The starting design is an antibody Fv directed at a thioredoxin family protein from Pseudomonas.

Target sequence: MGVVITEVRDYNEYQQILDEHPLVIAVFTGQGCVACKGVESSFTDIALAYAGRVKSLMLDTAQTPRVQGVSGTPTFVVYRNAQEVDNIKGIVDPDEQNYYLDKLFTHYANGNPAPFTYEPPPPPAPTAPASPAAHPPLPR

Starting design: VH: EVQLVESGGGLVQPGGSLRLSCAASGFTFSSYTMNWVRQAPGKGLEWVSWISSLGYYIYYADSVKGRFTISRDNAKNSLSLQMNSLRDEDTAVYYCARSPRGIWVRFMDVWGQGTTVTVSS VL: DIQMTQSPSSVSASVGDRVTITCRASQGIDDNLAWYQQKPGKAPKFLIYAADKLHSGVPSRFSGSGSGTDFTLTISSLQPEDFATYYCLQVFGDELTFGGGTKVEIK

Predicted structure:
């Protein structure tokens, strides 16, 4: 069974998922979306880490019923008890996406009622010899 | 003050190679997507390539794919473009450009003054 | 790739005129469009992002509109410093593509 729902047949199925899960985070993507580069892999990785705490949807806007407030990609919509609590258009640089999504998921999984505000990580220390192999590549 | 300074332009024969550099200052270079954009004499702008903040994601325009290699050295605050198998149509001013952080990281908010590449027999 | 068709290629206008420049994308790009200004011998200057959002420090006489395939840049009252070439840029596809440019010239 996949951790991330990637297909929804109609709006009734979408609403049923929202009704069945206390916390849902959906990302809406599109074919040819440059800003979505890396999102499929990063979101899947974070969704796995939060399985059982967050129900995760990754939906292609061309193959999904229309959802209020989704007019571009990527767009993240967060639902708590079937009520939208956040709607975030866009995402950060692809190399920062794992950090960003971890903060987004942690914020809502910890029950924070306020909308998510992203704080970027501090820059790496300039004297440390950072190896590119020390970071796993983001899947494509 | 945020600055980008390109260097390495010059005259080269068709089939030759040239390496461009861009020195960045006044911002945390390792946190930004970087771009190369070129402009042939009397022509419009053409995007060439971009590289993500740590270098794990790289994209090229079809016109340069396989011939050009973008790279960055975050310890030296330097962006590079290795250009091989140069053609007459690669003659242009080459700009280094920074994308803004945040939601709209694919636009280019800071540009260098450019370095001129001339590919000529 | 996504082609951007920009029109007109040039426009002659006087100080104080309203100038409208259009870009059309070969496919839907949502609001993934920027506008740039370039003066001769200078690097481009960022004006508008996300189709209609003004970059910091850009005068309010500049505005952008559109979504999907059809986009416009409007200068509500042309000033002497606005005579330049204007480019749109799409950032939706894997390749970023500029429009061909619109030169705004003094009449």
């Amino acid at each position: 069974m996949g951790v991330v729902i990637t297909e929804v047949r109609d709006y009734n199925e979408y609403q049923q998922i929202l009704d069945e899960h206390p916390l849902v985070i959906a990302v809406f993507t599109g074919q040819g979306c440059v800003a979505c580069k890396g999102v499929e892999s990063s979101f899947t990785d974070i969704a796995l880490a939060y399985a059982g705490r967050v129900k995760s949807l990754m939906l292609d806007t061309a193959q999904t019923p229309r959802v209020q407030g989704v007019s571009g990609t990527p767009t993240f919509v967060v639902y708590r008890n079937a009520q939208e609590v956040d709607n975030i258009k866009g995402i950060v640089d692809p190399d920062e996406q794992n950090y960003y999504l971890d903060k987004l998921f942690t914020h809502y999984a910890n029950g924070n009622p306020a909308p998510f505000t992203y704080e970027p990580p501090p820059p790496p220390a300039p004297t440390a010899p950072a190896s590119p192999a020390a970071h796993p590549p983001l899947p494509r | 003050e945020v600055q980008l300074v390109e260097s390495g332009g010059g005259l080269v024969q068709p089939g030759g190679s040239l390496r461009l550099s861009c020195a960045a200052s006044g911002f945390t270079f390792s946190s930004y997507t970087m771009n190369w954009v070129r402009q042939a004499p009397g022509k419009g702008l053409e995007w060439v390539s971009w590289i993500s903040s740590l270098g794990y994601y790289i994209y090229y325009a079809d016109s340069v794919k396989g011939r050009f290699t973008i790279s960055r050295d975050n310890a030296k605050n330097s962006l590079s473009l290795q250009m091989n198998s140069l053609r007459d149509e690669d003659t242009a001013v080459y700009y280094c450009a920074r994308s803004p952080r945040g939601i709209w990281v694919r636009f280019m908010d800071v540009w260098g003054q450019g370095t001129t590449v001339t590919v000529s027999s | 790739d996504i082609q951007m068709t920009q029109s007109p290629s040039s426009v002659s206008a006087s100080v104080g005129d309203r100038v409208t420049i259009t870009c059309r994308a070969s496919q839907g790009i949502d609001d993934n469009l920027a506008w740039y200004q370039q003066k001769p011998g200078k690097a481009p200057k960022f004006l508008i992002y996300a189709a209609d959002k003004l970059h910091s420090g850009v005068p309010s006489r500049f505005s952008g509109s559109g979504s999907g395939t059809d986009f416009t840049l409007t200068i509500s009252s042309l000033q002497p410093e606005d005579f330049a070439t204007y480019y749109c840029l799409q950032v939706f596809g894997d390749e970023l593509t500029f429009g061909g440019g619109t030169k705004v010239e003094i009449k």

All structures here are computed, and each mutation's effect is inferred from a model's rating of the predicted interface rather than measured. Numbering runs sequentially along each chain, and antibody residues are labelled heavy or light.

The Fv sits across several target loops and the adjoining helical residues. Heavy Thr33 and CDR-H2 hydrogen-bond to target Asp93 and Asp95, while heavy Arg101 in CDR-H3 pairs with target Glu96. Heavy Thr28 rests against target Pro123. Light Phe92 makes a main-chain hydrogen bond with target Val34, and light Asp31 and Asp94 form salt bridges with target Lys89 and Lys37, respectively. Each mutant is built on and compared with the best design so far, called the reference.

Heavy Ser31Val, in CDR-H1, is more likely to bind, by the model. The serine has no consistent partner, whereas valine lies against target Pro123. A small hydrocarbon side chain suits the nonpolar proline ring, and this apparently outweighs the loss of the salt bridge between light Asp31 and target Lys89. The mutant becomes the reference.

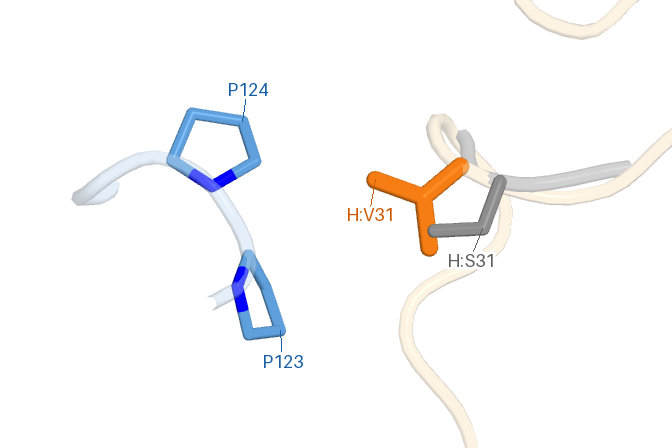
Heavy Ser31Val beside target Pro123 and Pro124, with the old side chain gray, the new one orange and the target's residues blue. Here and below, any dashes link polar atoms that lie close in one sampled model; some don't hold up in repeat predictions, and the text doesn't count them.

Heavy Leu54Ser, in CDR-H2, makes predicted binding far less likely. Leucine lies against target Asp95 and hydrogen-bonds to it through the backbone. Serine could offer the same backbone bond but much less packing surface. The model cannot place this mutant reliably, so lost packing is only a plausible cause.

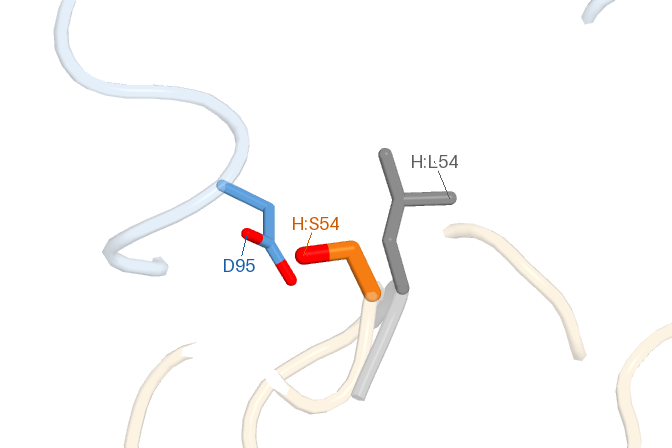
Heavy Leu54Ser laid onto the reference pose, beside target Asp95.

With light Asn32Phe, in CDR-L1, the model finds the Fv more likely to bind. Asparagine makes no lasting contact, but phenylalanine settles against target Lys89, whose methylene chain offers an aromatic ring a suitable surface. Heavy Val105 also comes to rest on target Ile91, so the benefit may be partly indirect. This mutation is carried forward with heavy Ser31Val.

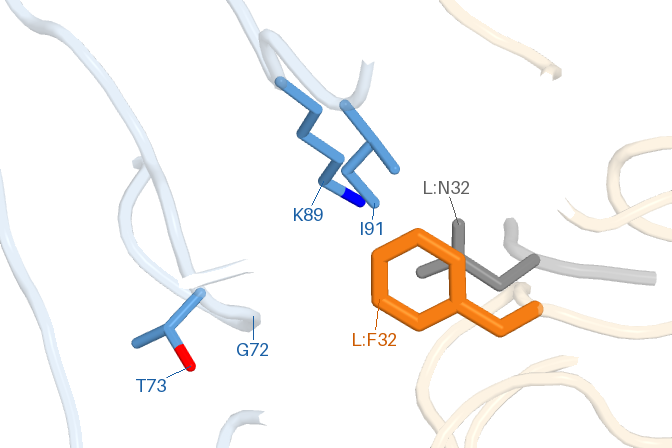
Light Asn32Phe with target Gly72, Thr73, Lys89 and Ile91.

Heavy Leu54Ser, made on this new reference, is again far less likely to bind, by the model. No dependable pose emerges to replace the one in which leucine meets target Asp95. The added light-chain packing evidently cannot compensate, and leucine stays.

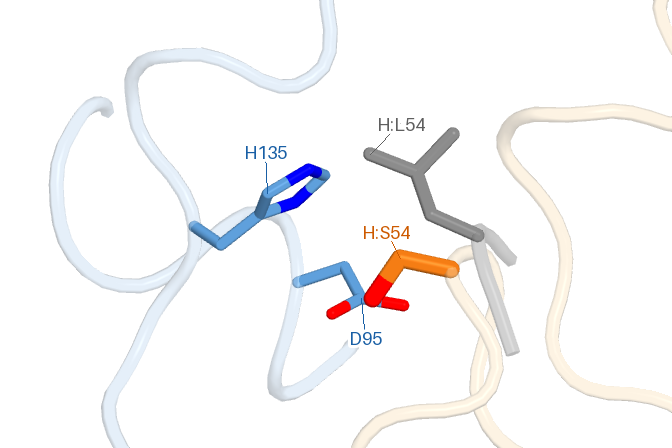
Heavy Leu54Ser superimposed on the reference pose, with target Asp95 and His135.

At the next position, heavy Gly55Asn sharply lowers the computed likelihood of binding. Glycine's backbone hydrogen-bonds to target Asp95, while the mutant's placement is too uncertain to assign contacts. An asparagine side chain may crowd the turn or change how its backbone faces the carboxylate.

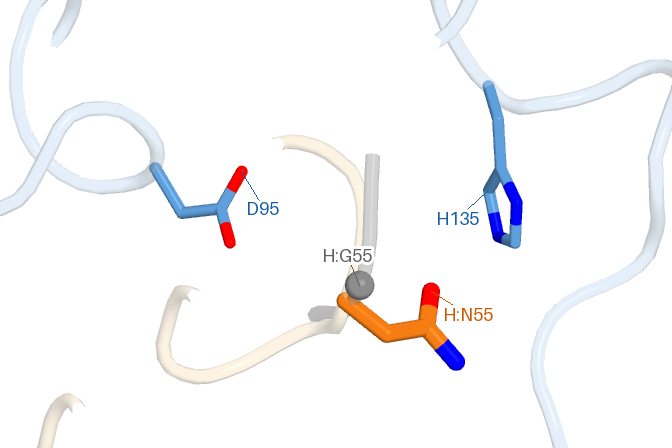
Heavy Gly55Asn with target Asp95 and His135.

The model rates heavy Leu54Val much less likely to bind. Valine keeps both the backbone hydrogen bond and the packing with target Asp95, so the contacts do not explain the drop. Taken with the serine mutants, it suggests that nonpolar character is not enough, and that leucine's length or its lack of a branch next to the backbone matters.

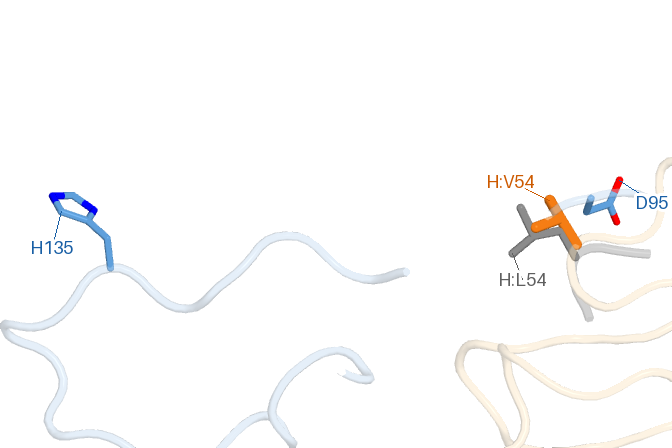
Heavy Leu54Val near target Asp95 and His135.

Heavy Tyr56Lys, also in CDR-H2, leaves the Fv far less likely to bind in the prediction. Tyrosine rests against target Asp95. Lysine might seem a natural partner for that acid, yet the model finds no convincing arrangement for the mutant. In this background, a flexible chain may support the loop less well than a ring.

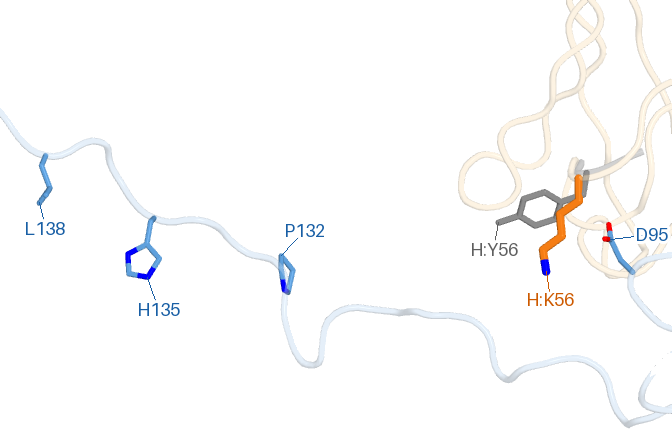
Heavy Tyr56Lys with target Asp95, Pro132, His135 and Leu138.

Heavy Pro100Leu, in CDR-H3, is more likely to bind, by the model. Neither residue touches the target consistently, and a backbone hydrogen bond between heavy Thr33 and target Asp93 is lost, so the contacts offer no explanation. Removing proline's constraint on the backbone may let the loop sit more comfortably. The mutant becomes the reference.

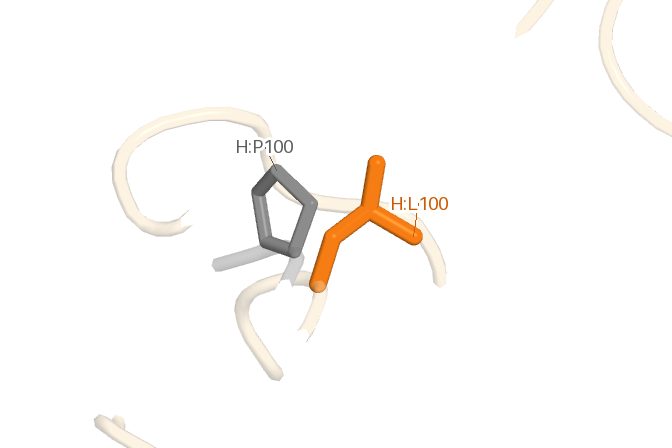
Heavy Pro100Leu, with no target residue close enough to be drawn.

Heavy Tyr56Lys, now made alongside heavy Leu100, leaves the predicted likelihood of binding about the same. Lysine only grazes target Asp95, where tyrosine lies against it, and heavy Thr33 loses its remaining hydrogen bond to target Asp93. The ring thus seems dispensable in this background, a reminder that a mutation's cost can depend on another loop. With nothing gained, the reference keeps tyrosine.

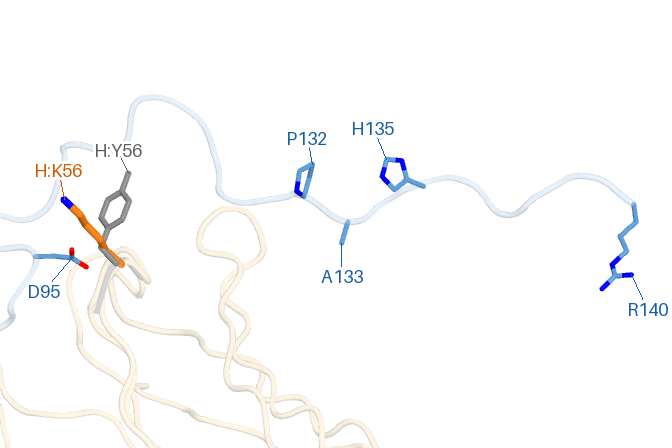
Heavy Tyr56Lys with target Asp95, Pro132, Ala133, His135 and Arg140.

Light Asp94Tyr, in CDR-L3, is computed to be far less likely to bind. In the current reference, the aspartate touches target Val34 and hydrogen-bonds to its backbone. Tyrosine contacts target Val34 and Ala35 and bonds to the backbone of the latter, but the pose shifts and heavy Ile103 leaves target Tyr118. The larger side chain seems to fit only by displacing the Fv.

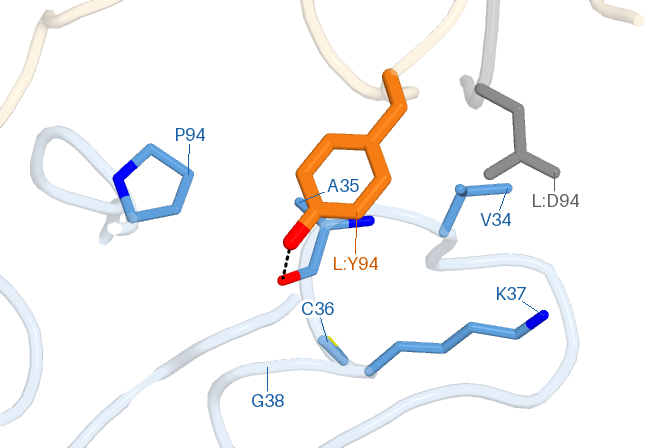
Light Asp94Tyr, with the old binder laid onto the new pose, near target Val34 through Gly38 and Pro94.

Binding is also far less likely, by the model, with heavy Tyr57Asp. This CDR-H2 tyrosine spans target Gly38, Pro94 and Asp95. Aspartate keeps only the proline contact and puts a negative charge close to target Asp95. Lost surface and charge repulsion probably both contribute.

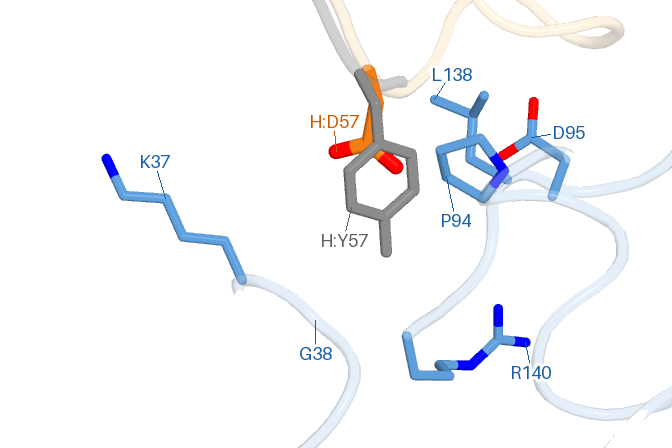
Heavy Tyr57Asp with target Lys37, Gly38, Pro94, Asp95, Leu138 and Arg140.

Heavy Arg106Ile, in CDR-H3, is predicted to be less likely to bind. Arginine has no regular partner in this reference, while isoleucine reaches target Ala35. Nearby, heavy Trp50 gains contact with target Val34 and Lys37, and heavy Tyr59 moves from the former to the latter. However, heavy Ile103 parts from target Tyr118, and heavy Val105 from target Ile91. The new packing apparently does not repay what CDR-H3 gives up.

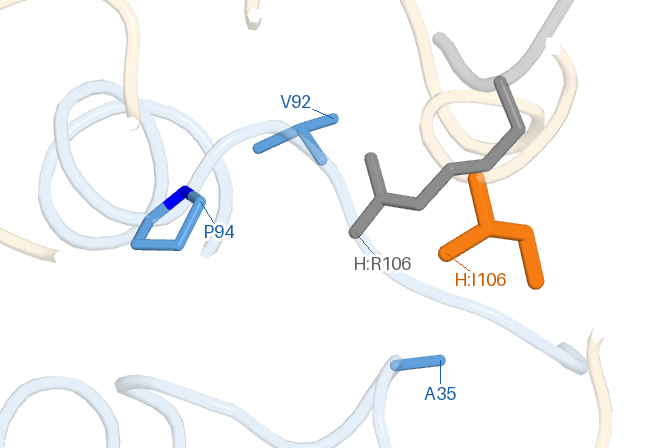
Heavy Arg106Ile with target Ala35, Val92 and Pro94.

Heavy Gly55Ala is about as likely to bind as the reference, by the model. Alanine preserves the backbone hydrogen bond to target Asp95. The turn therefore seems not to require glycine, and the difficulty with asparagine more probably lies in its size or polarity. The reference is unchanged.

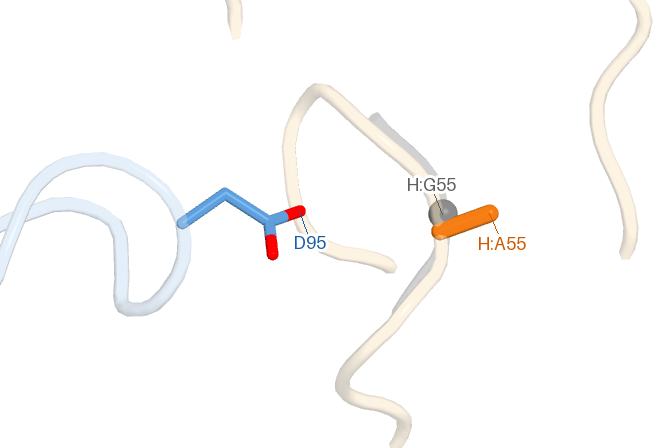
Heavy Gly55Ala beside target Asp95.

Light Asp94Asn makes modelled binding much less likely. Aspartate hydrogen-bonds to the backbone of target Val34, whereas the mutant has no trustworthy pose. Asparagine is nearly the same size, so bulk alone cannot account for both substitutions here. Each removes the carboxylate, a good acceptor for a backbone NH, which suggests that this group is what the site favors.

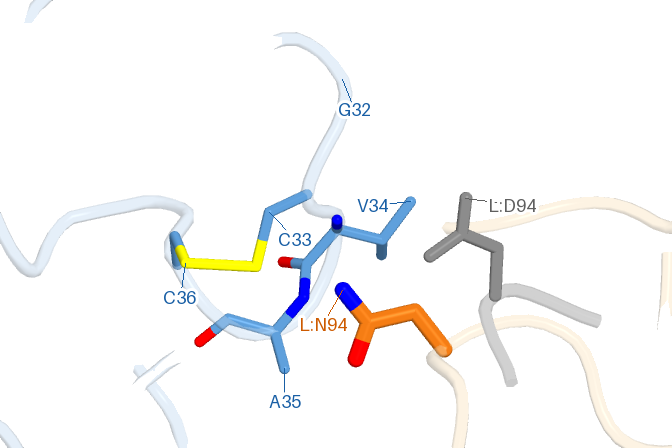
Light Asp94Asn laid onto the reference pose, with target Gly32, Cys33, Val34, Ala35 and Cys36.

Heavy Ile103Val, in CDR-H3, makes no appreciable difference to the predicted likelihood of binding. Both side chains lie against target Tyr118, so isoleucine's extra carbon appears to add little. The reference retains isoleucine.

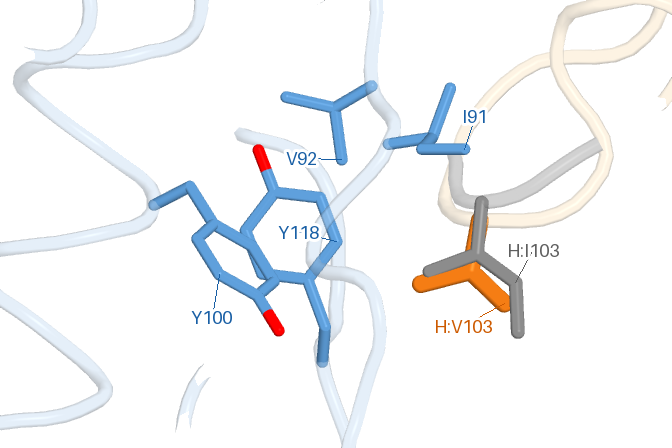
Heavy Ile103Val with target Ile91, Val92, Tyr100 and Tyr118.

The highest-ranked design of the series is heavy Ser31Val + light Asn32Phe + heavy Pro100Leu. By the model it is far more likely to bind than the starting design, and its interface is predicted with confidence.

Final design: VH: EVQLVESGGGLVQPGGSLRLSCAASGFTFSVYTMNWVRQAPGKGLEWVSWISSLGYYIYYADSVKGRFTISRDNAKNSLSLQMNSLRDEDTAVYYCARSLRGIWVRFMDVWGQGTTVTVSS VL: DIQMTQSPSSVSASVGDRVTITCRASQGIDDFLAWYQQKPGKAPKFLIYAADKLHSGVPSRFSGSGSGTDFTLTISSLQPEDFATYYCLQVFGDELTFGGGTKVEIK

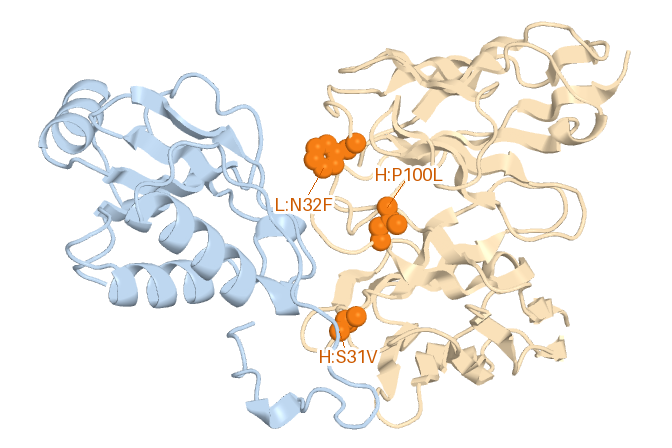
The whole final complex, with the target pale blue, the binder pale orange and the side chains that differ from the start as orange spheres.

The predictions favor a binder that meets the target's acidic stretch from Asp93 to Glu96 mainly with neutral hydrogen-bond donors and a close fit. Heavy Thr33 and Ser53 serve target Asp93, while heavy Ser52 and the backbone of heavy Leu54 and Gly55 serve target Asp95. Heavy Arg101 supplies the countercharge for target Glu96. Among the residues compared, CDR-H2 does best with leucine at heavy 54, glycine or alanine at heavy 55 and tyrosine at heavy 57. Tyrosine is the safer choice at heavy 56, where tolerance of lysine depends on the background.

Around this core, the model favors nonpolar side chains: valine at heavy 31 against target Pro123, phenylalanine at light 32 against target Lys89, and isoleucine or valine at heavy 103 against target Tyr118. It prefers aspartate at light 94, facing the backbone of target Val34. Leucine at heavy 100 and arginine at heavy 106 are also preferred, although neither has a steady target partner. The changes to avoid, by these predictions, are shortening heavy Leu54, putting asparagine at heavy 55, placing an acid beside target Asp95, removing the light Asp94 carboxylate, and adding local packing at the expense of CDR-H3's existing contacts.